The surface this binder covers is a mostly greasy patch, formed by helices of a sterol-binding domain protein from Thermotogae. The binder is a nanobody, numbered sequentially along its chain. Every structure here is a prediction, and every effect on binding is judged from those predictions, with nothing measured.

Here is the target: MRKKRRCDMTIREALNKMKERFDPEKLAGFEGTFAFEIRDGDPESFAISVKDGSLTIKEEEEAEDANCKIITDLDTFEAIMDGRKSAVTAFMLGKLKVKGDMNYAIRMNSIFFE

And here is the starting binder: EVQLQASGGGFVQPGGSLRLSCAASGYIKNVHMIGWFRQAPGKEREFVSAIFWNPGTITYYADSVKGRFTISRDNSKNTVYLQMNSLRAEDTATYYCAPGVSDDDDDDDDEYDYWGQGTQVTVSS

At the outset, the binder's framework residues Phe37, Phe47, Tyr60 and Trp115 cover the target's Val88, Thr89, Met92 and Leu93, while CDR1 and CDR2 reach its Met92, Asn103 and Ile106. Each mutant is built on the best design so far and compared with it.

We begin in CDR2 with F52V, N54D and P55S. The binder's Phe52 rests on the target's Asn103 and Ile106, Asn54 makes a backbone hydrogen bond to that asparagine, and Pro55 leans on it. Our model estimates that the mutant boosts binding, so we keep all three replacements. Val52 still meets the target's Ile106, while Asp54 and Ser55 have no lasting partner. The contacts don't explain the gain, though those with Asn103 appear dispensable.

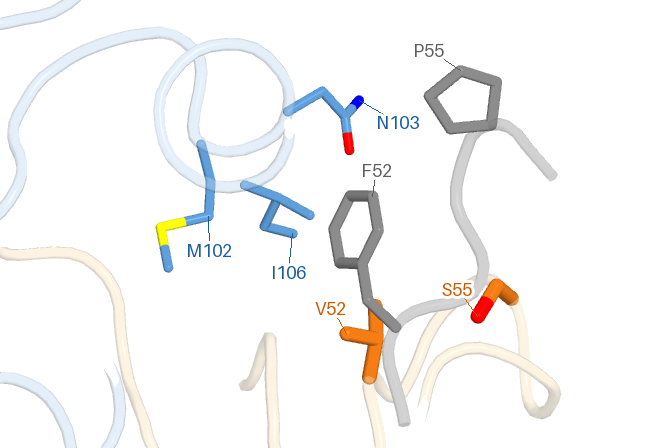
F52V and P55S near the target's Met102, Asn103 and Ile106, with old side chains gray, new ones orange and target residues blue. These views use one predicted model apiece and draw its polar contacts as dashes; the text goes by what most predictions agree on, which may be fewer bonds.

Next come M33F, P99F and S102V. Met33 in CDR1 now lies against the target's Val88, Phe91 and Met92; in CDR3, Pro99 grazes the target's Met92, and Ser102 its Phe91 and Val98. Were the binder to take these on, the predicted result would be a large loss of binding. No reliable complex emerges. Two new rings may crowd the patch, but we can't assign blame.

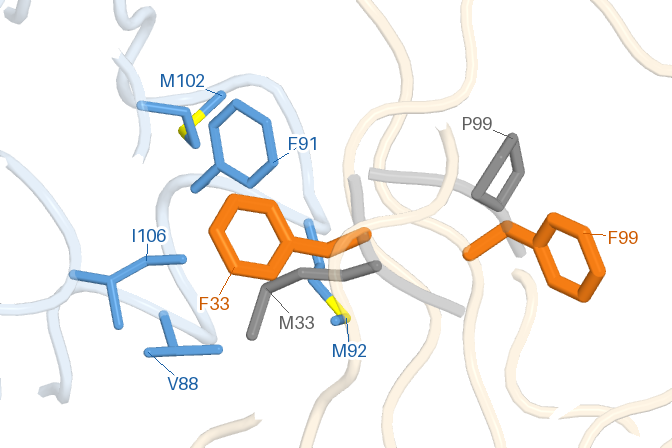
M33F and P99F beside the target's Val88, Phe91 and Met92.

Now take H32I and G100V. His32 in CDR1 touches the target's Met102, and Gly100 in CDR3 skims its Phe91 and Met92. This pair on the target: probable impairment. Ile32 keeps the old contact and Val100 presses closer, but the binder's Met33 and Phe47 lose the target's Val88. Added bulk may shift the binder on the helix.

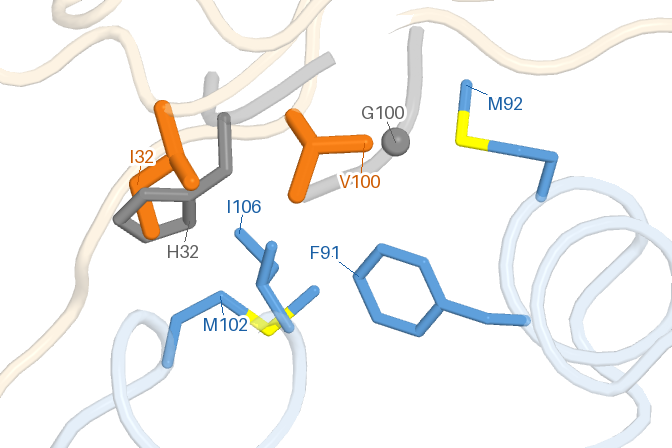
G100V and H32I with the target's Phe91, Met92, Met102 and Ile106.

Another mutant combines H32F, P99R and D103S. His32 contacts the target's Met102, while Pro99 and Asp103 in CDR3 only brush its Met92 and Lys97, respectively. Applied to this binder, the set is predicted to be beneficial, and we carry it forward. Phe32 spans the target's Phe91, Met102 and Ile106, a hydrophobic cluster that plausibly suits a nonpolar ring. Ser103 hydrogen-bonds backbone to backbone with the target's Val98 and lies against its Lys99, while Arg99 remains marginal. Either new set of contacts could be helping.

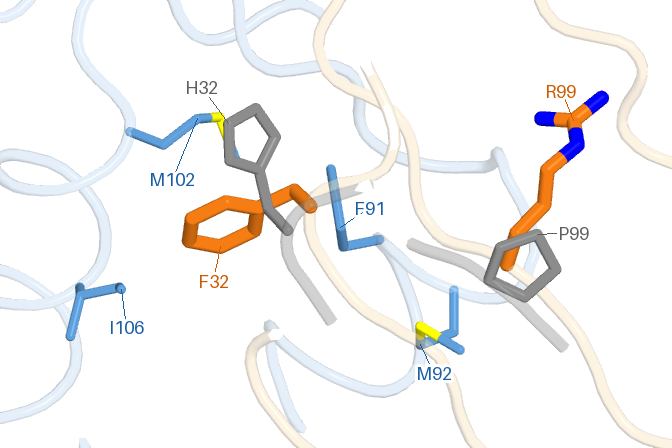
H32F and P99R near the target's Phe91, Met92, Met102 and Ile106.

With I58F and S103E, we change a CDR2 isoleucine that touches the target's Ile106, and the serine bonded to its Val98. From what the model says, this likely diminishes binding sharply. The binder can't be placed with confidence; perhaps one of the larger side chains doesn't fit.

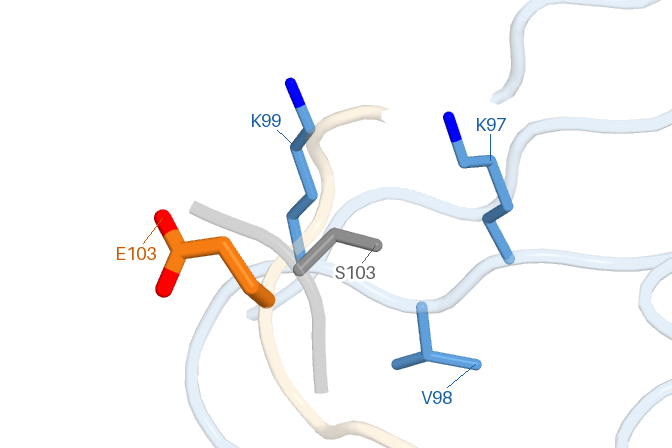
S103E, overlaid on the earlier design's pose, by the target's Lys97, Val98 and Lys99.

R99Y, G100L and D110E all fall in CDR3, where the old residues lightly touch the target: Arg99 at Met92, Gly100 at Phe91 and Met92, and Asp110 at Lys97. Our model estimates that they greatly weaken binding. Leu100 settles against the target's Phe91 and Met92, but Tyr99 and Glu110 find no stable partner. The binder's Phe47 gains the target's Met92 as Trp115 loses its Leu93, again suggesting that hydrophobic bulk at position 100 displaces the framework.

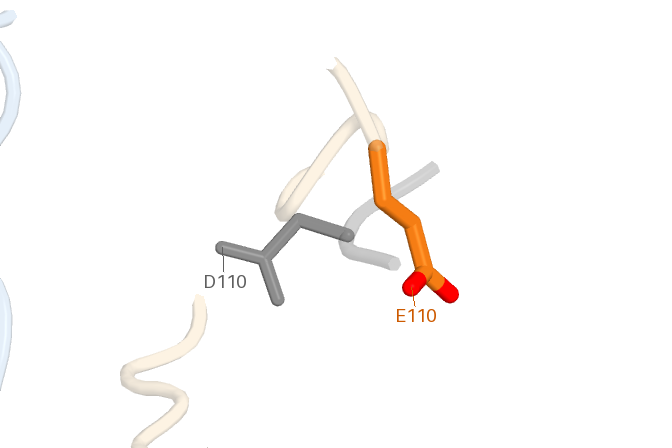
D110E, with the old binder overlaid on the new pose and no target residue near enough to draw.

Consider A50M, R99Y and S103V. Ala50 in CDR2 has no regular partner, Arg99 grazes the target's Met92, and Ser103 meets its Val98 and Lys99. With these replacements, we would expect a severe loss of binding. There is no trustworthy pose to explain it, though Tyr99 is a recurring suspect.

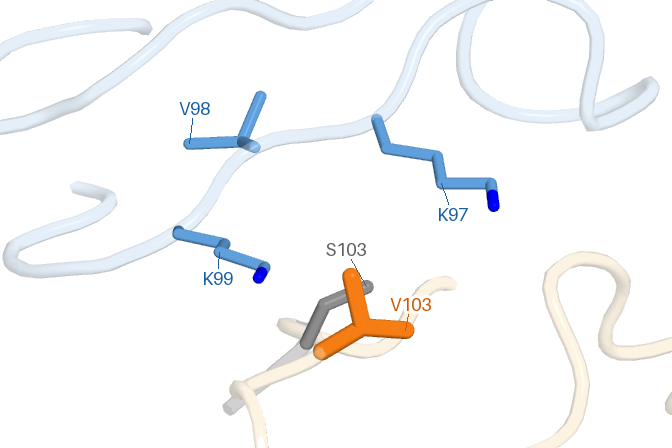
S103V beside the target's Lys97, Val98 and Lys99.

Then we have M33A, S102G and D110L. Met33 sits on the target's Val88, Phe91 and Met92, while Ser102 and Asp110 brush its Val98 and Lys97, respectively. The verdict on this target: probable heavy impairment. The complex becomes uncertain. Alanine would give up most of methionine's hydrophobic reach, which could contribute.

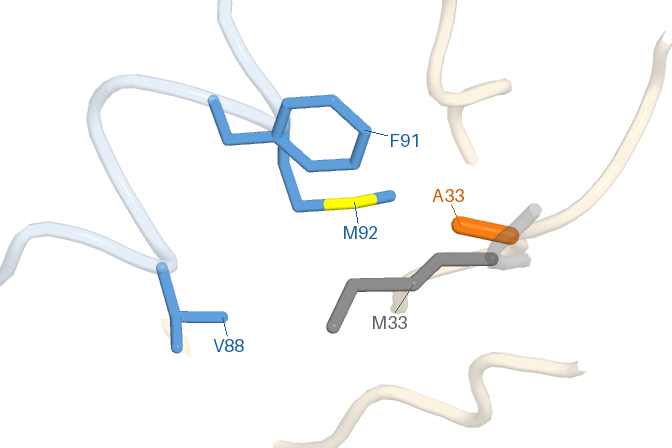
M33A facing the target's Val88, Phe91 and Met92.

M33Y changes that same methionine, alongside D105Q at a CDR3 aspartate with no consistent target contact. The pair is predicted to be highly detrimental to binding, and no dependable pose results. With both rings and alanine faring badly, position 33 may need a flexible, medium-sized side chain, although it never changes alone.

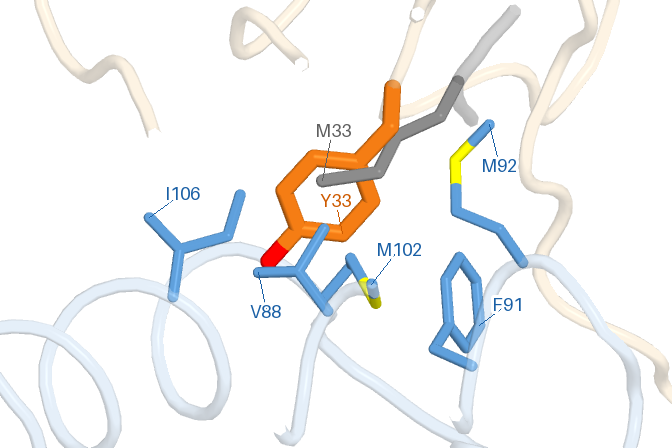
M33Y among the target's Val88, Phe91, Met92, Met102 and Ile106.

Now F32L, G35S and D110G. Phe32 covers the target's Phe91, Met102 and Ile106, Gly35 in CDR1 skims its Met92, and Asp110 skims its Lys97. By the model's account, these likely cut binding drastically. The binder's placement is unresolved; leucine may cover the cluster less well than a ring.

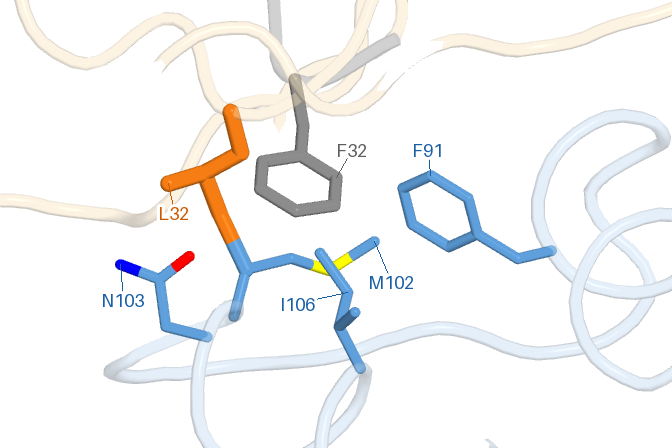
F32L near the target's Phe91, Met102 and Ile106.

In CDR3, S103D and D108L replace the serine at the target's Val98 and Lys99 and an aspartate with no settled partner. Our model estimates that this strengthens binding, and the mutant becomes the best design so far. Asp103 gives up the backbone bond, but Leu108 nestles against the target's Ile71, Thr72, Asp73 and Lys95. The binder's Asp104 and Asp105 gain salt bridges to the target's Lys97, and Asp105 adds a backbone hydrogen bond there. Leucine probably anchors the acidic loop beside these basic residues, in a spot where aspartate would face like charge from the target's Asp73.

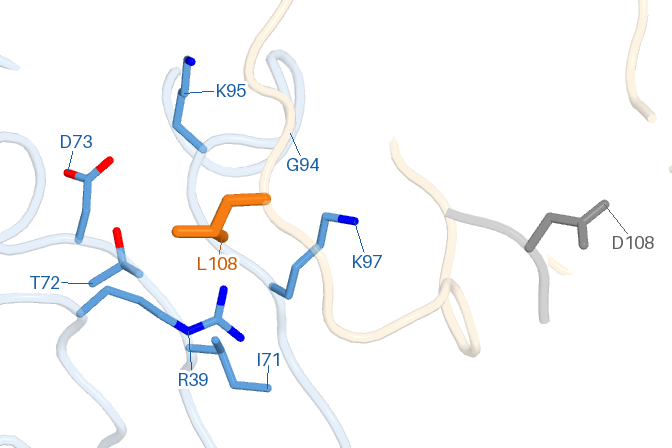
D108L, with the old binder overlaid on the new pose, near the target's Ile71, Thr72, Asp73 and Lys95.

G100D and L108M alter the glycine skimming the target's Phe91 and Met92, and the leucine on its Ile71. Were the binder to adopt them, we would expect essentially no change in binding, so we leave them. Met108 occupies much the same site, Asp100 meets the target's Phe91, and the binder's Val101 gains the target's Leu93 and Gly94. However, the binder's Asp104 loses its salt bridge and Asp106 leaves the target's Ile71. Gains and losses may cancel, and position 100 evidently has room for some side chains.

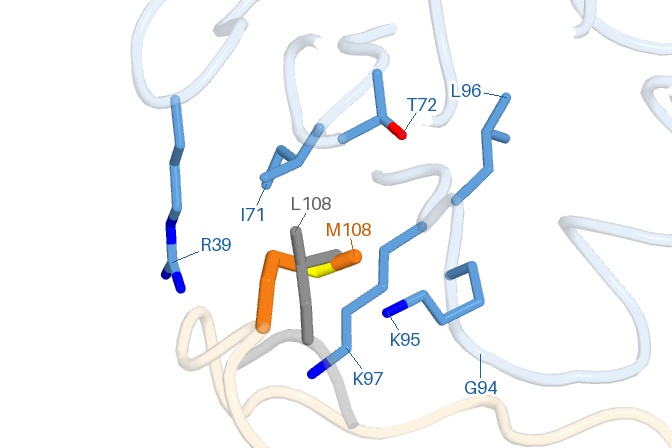
L108M near the target's Arg39, Ile71, Thr72, Lys95 and Lys97.

Staying in CDR3, we try D106I and D109K. Asp106 forms a salt bridge with the target's Lys99, a backbone hydrogen bond to its Arg39 and a contact with its Ile71; Asp109 makes backbone hydrogen bonds to its Gly94 and Lys95. On this target, that means probable severe impairment. No convincing complex forms, plausibly because removing two acids and adding a lysine suits this basic surface poorly.

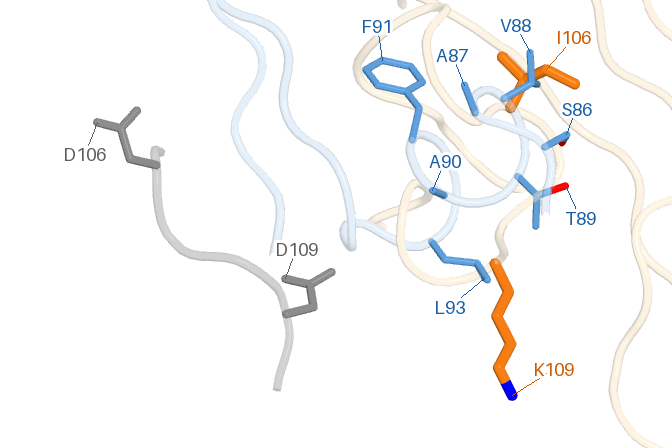
D106I and D109K, overlaid on the earlier design's pose, with target residues including Val88, Thr89, Phe91 and Leu93.

G35D and D107E change the glycine grazing the target's Met92 and an aspartate with a backbone hydrogen bond to its Lys97. Applied here, they are predicted to be very damaging to binding. The pose is unreliable. Since D107E preserves charge, a carboxylate forced beside the target's methionine is the more natural suspect.

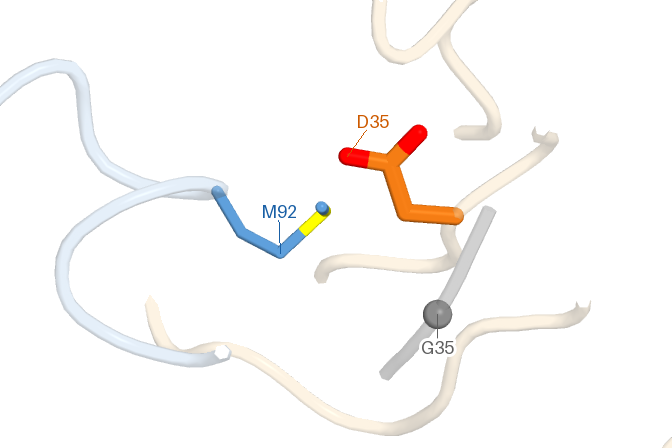
G35D next to the target's Met92.

Take F32L, R99F and D110V. Phe32 sits in the target's Phe91, Met102 and Ile106 cluster, while Arg99 and Asp110 just reach its Met92 and Lys95, respectively. The model says these likely reduce binding greatly. It offers no credible pose, and all three positions have figured in earlier losses, so we can't separate them.

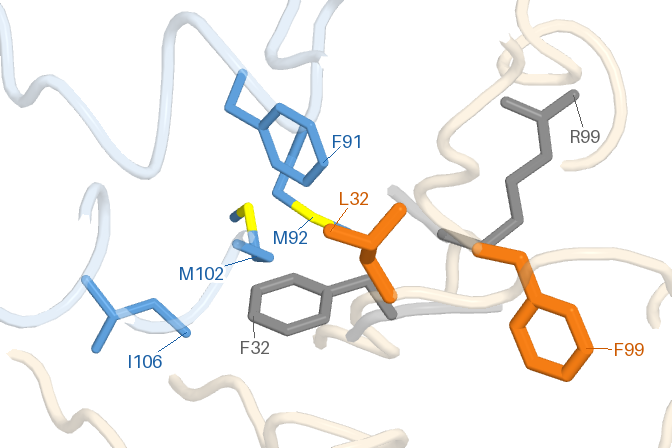
F32L and R99F by the target's Phe91, Met92, Met102 and Ile106.

Next are T57R, R99P and S102K. Thr57 in CDR2 has no steady partner, Arg99 grazes the target's Met92, and Ser102 now rests on its Met102. Our model estimates that binding is about unchanged, and we don't keep them. Each new residue behaves like the old, while the binder's Asp103 gains hydrogen bonds to the backbone of the target's Val98 and Gly100. Arginine at position 99 therefore looks optional.

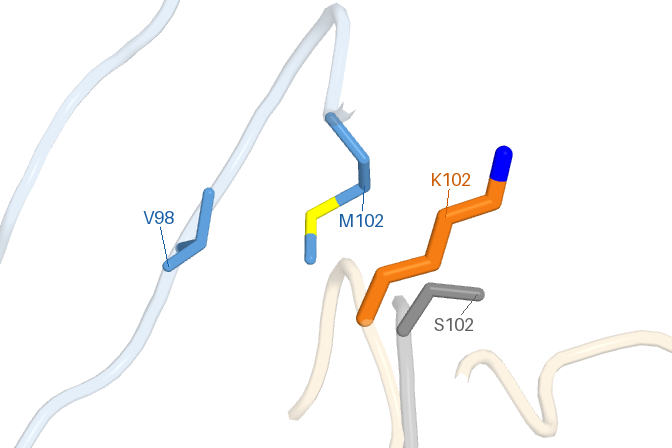
S102K near the target's Val98 and Met102.

I34T and D109N replace a CDR1 isoleucine that brushes the target's Met92 and the aspartate bonded to its Gly94 and Lys95. Were the binder to take on these, the predicted result would be weaker binding. Thr34 keeps the faint contact, but Asn109 loses the hydrogen bonds and only skims the target's Leu93 and Gly94. Negative charge may help hold the loop here, though threonine could also disturb the binder's own packing.

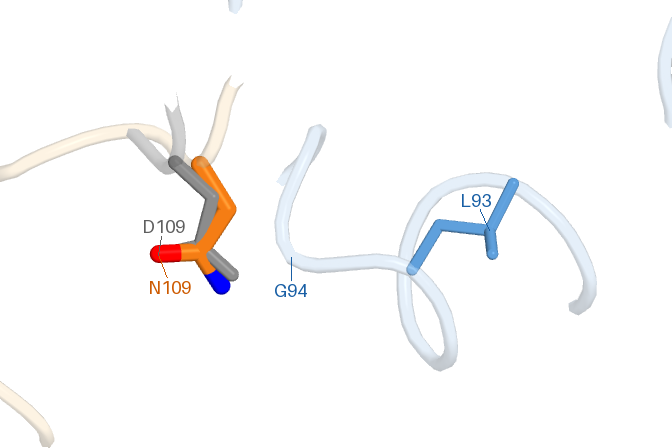
D109N beside the target's Leu93 and Gly94.

With L108D and D110Y, we change the leucine on the target's Ile71, Thr72, Asp73 and Lys95, and the aspartate grazing that lysine. These on the target: probable impairment. Neither new residue holds a contact. The binder's Asp104 loses its salt bridge, Met33 leaves the target's Val88, and Ile58 leaves its Ile106. This supports leucine as an anchor, although the tyrosine may share the blame.

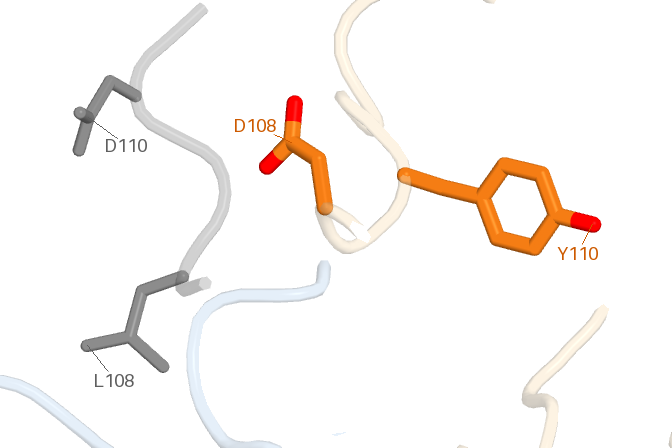
L108D and D110Y, with the old binder overlaid on the new pose and no target residue near enough to draw.

Now S102K, E111D and D113R, all in CDR3. Ser102 touches the target's Met102, while Glu111 and Asp113 have no persistent partner. The set is predicted to be neutral for binding, and is not retained. Lys102 keeps the contact, Asp111 brushes the target's Leu93, and Arg113 stays free. The binder's Asp103 and Leu108 gain hydrogen bonds, while Asp107 loses one and Asp106 leaves the target's Ile71, apparently an even trade.

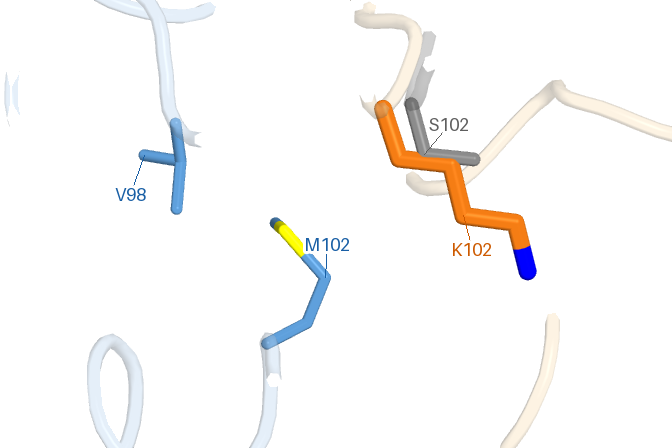
S102K with the target's Val98 and Met102.

The best design overall carries H32F, F52V, N54D, P55S, P99R and D108L, with position 103 back at its original aspartate. It is predicted to bind far better than the start, with moderate confidence in the modelled interface.

Here is its sequence: EVQLQASGGGFVQPGGSLRLSCAASGYIKNVFMIGWFRQAPGKEREFVSAIVWDSGTITYYADSVKGRFTISRDNSKNTVYLQMNSLRAEDTATYYCARGVSDDDDDLDDEYDYWGQGTQVTVSS

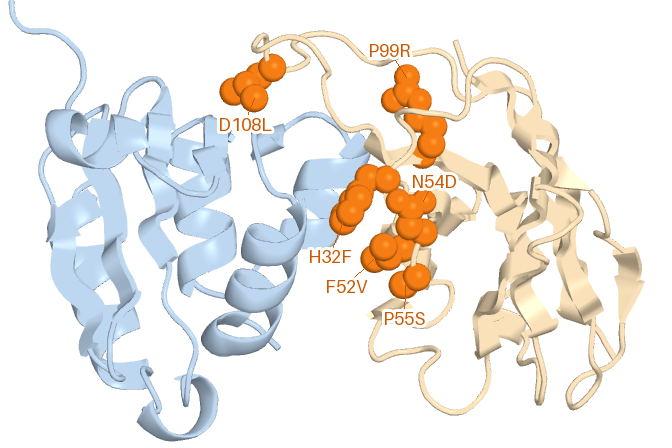
The whole final complex, with the target pale blue, the binder pale orange and side chains that differ from the start as orange spheres.

So what does this target want? On its helices, the predictions favor hydrophobic cover: the binder's Phe32 across the target's Phe91, Met102 and Ile106, flexible Met33 on its Val88, Phe91 and Met92, and Val52 and Ile58 on its Ile106. The framework's Phe37, Phe47, Tyr60 and Trp115 complete that cover, though we never vary them.

Along the target's strands and the adjoining loop, the predictions favor an acidic CDR3 with a greasy anchor. The binder's aspartates at 104 to 107 and 109 supply salt bridges or backbone hydrogen bonds to the target's Arg39, Gly94, Lys95, Lys97 and Lys99, while leucine, or apparently methionine, at binder position 108 rests on the target's Ile71.

In the binder, the predictions argue against replacing Phe32, Met33, Gly35 or Asp110, against rings at 99 and hydrophobic bulk at 100, against aspartate at 108, and against removing the acids at 106 and 109. Because every mutant combines replacements, each of those warnings remains an inference.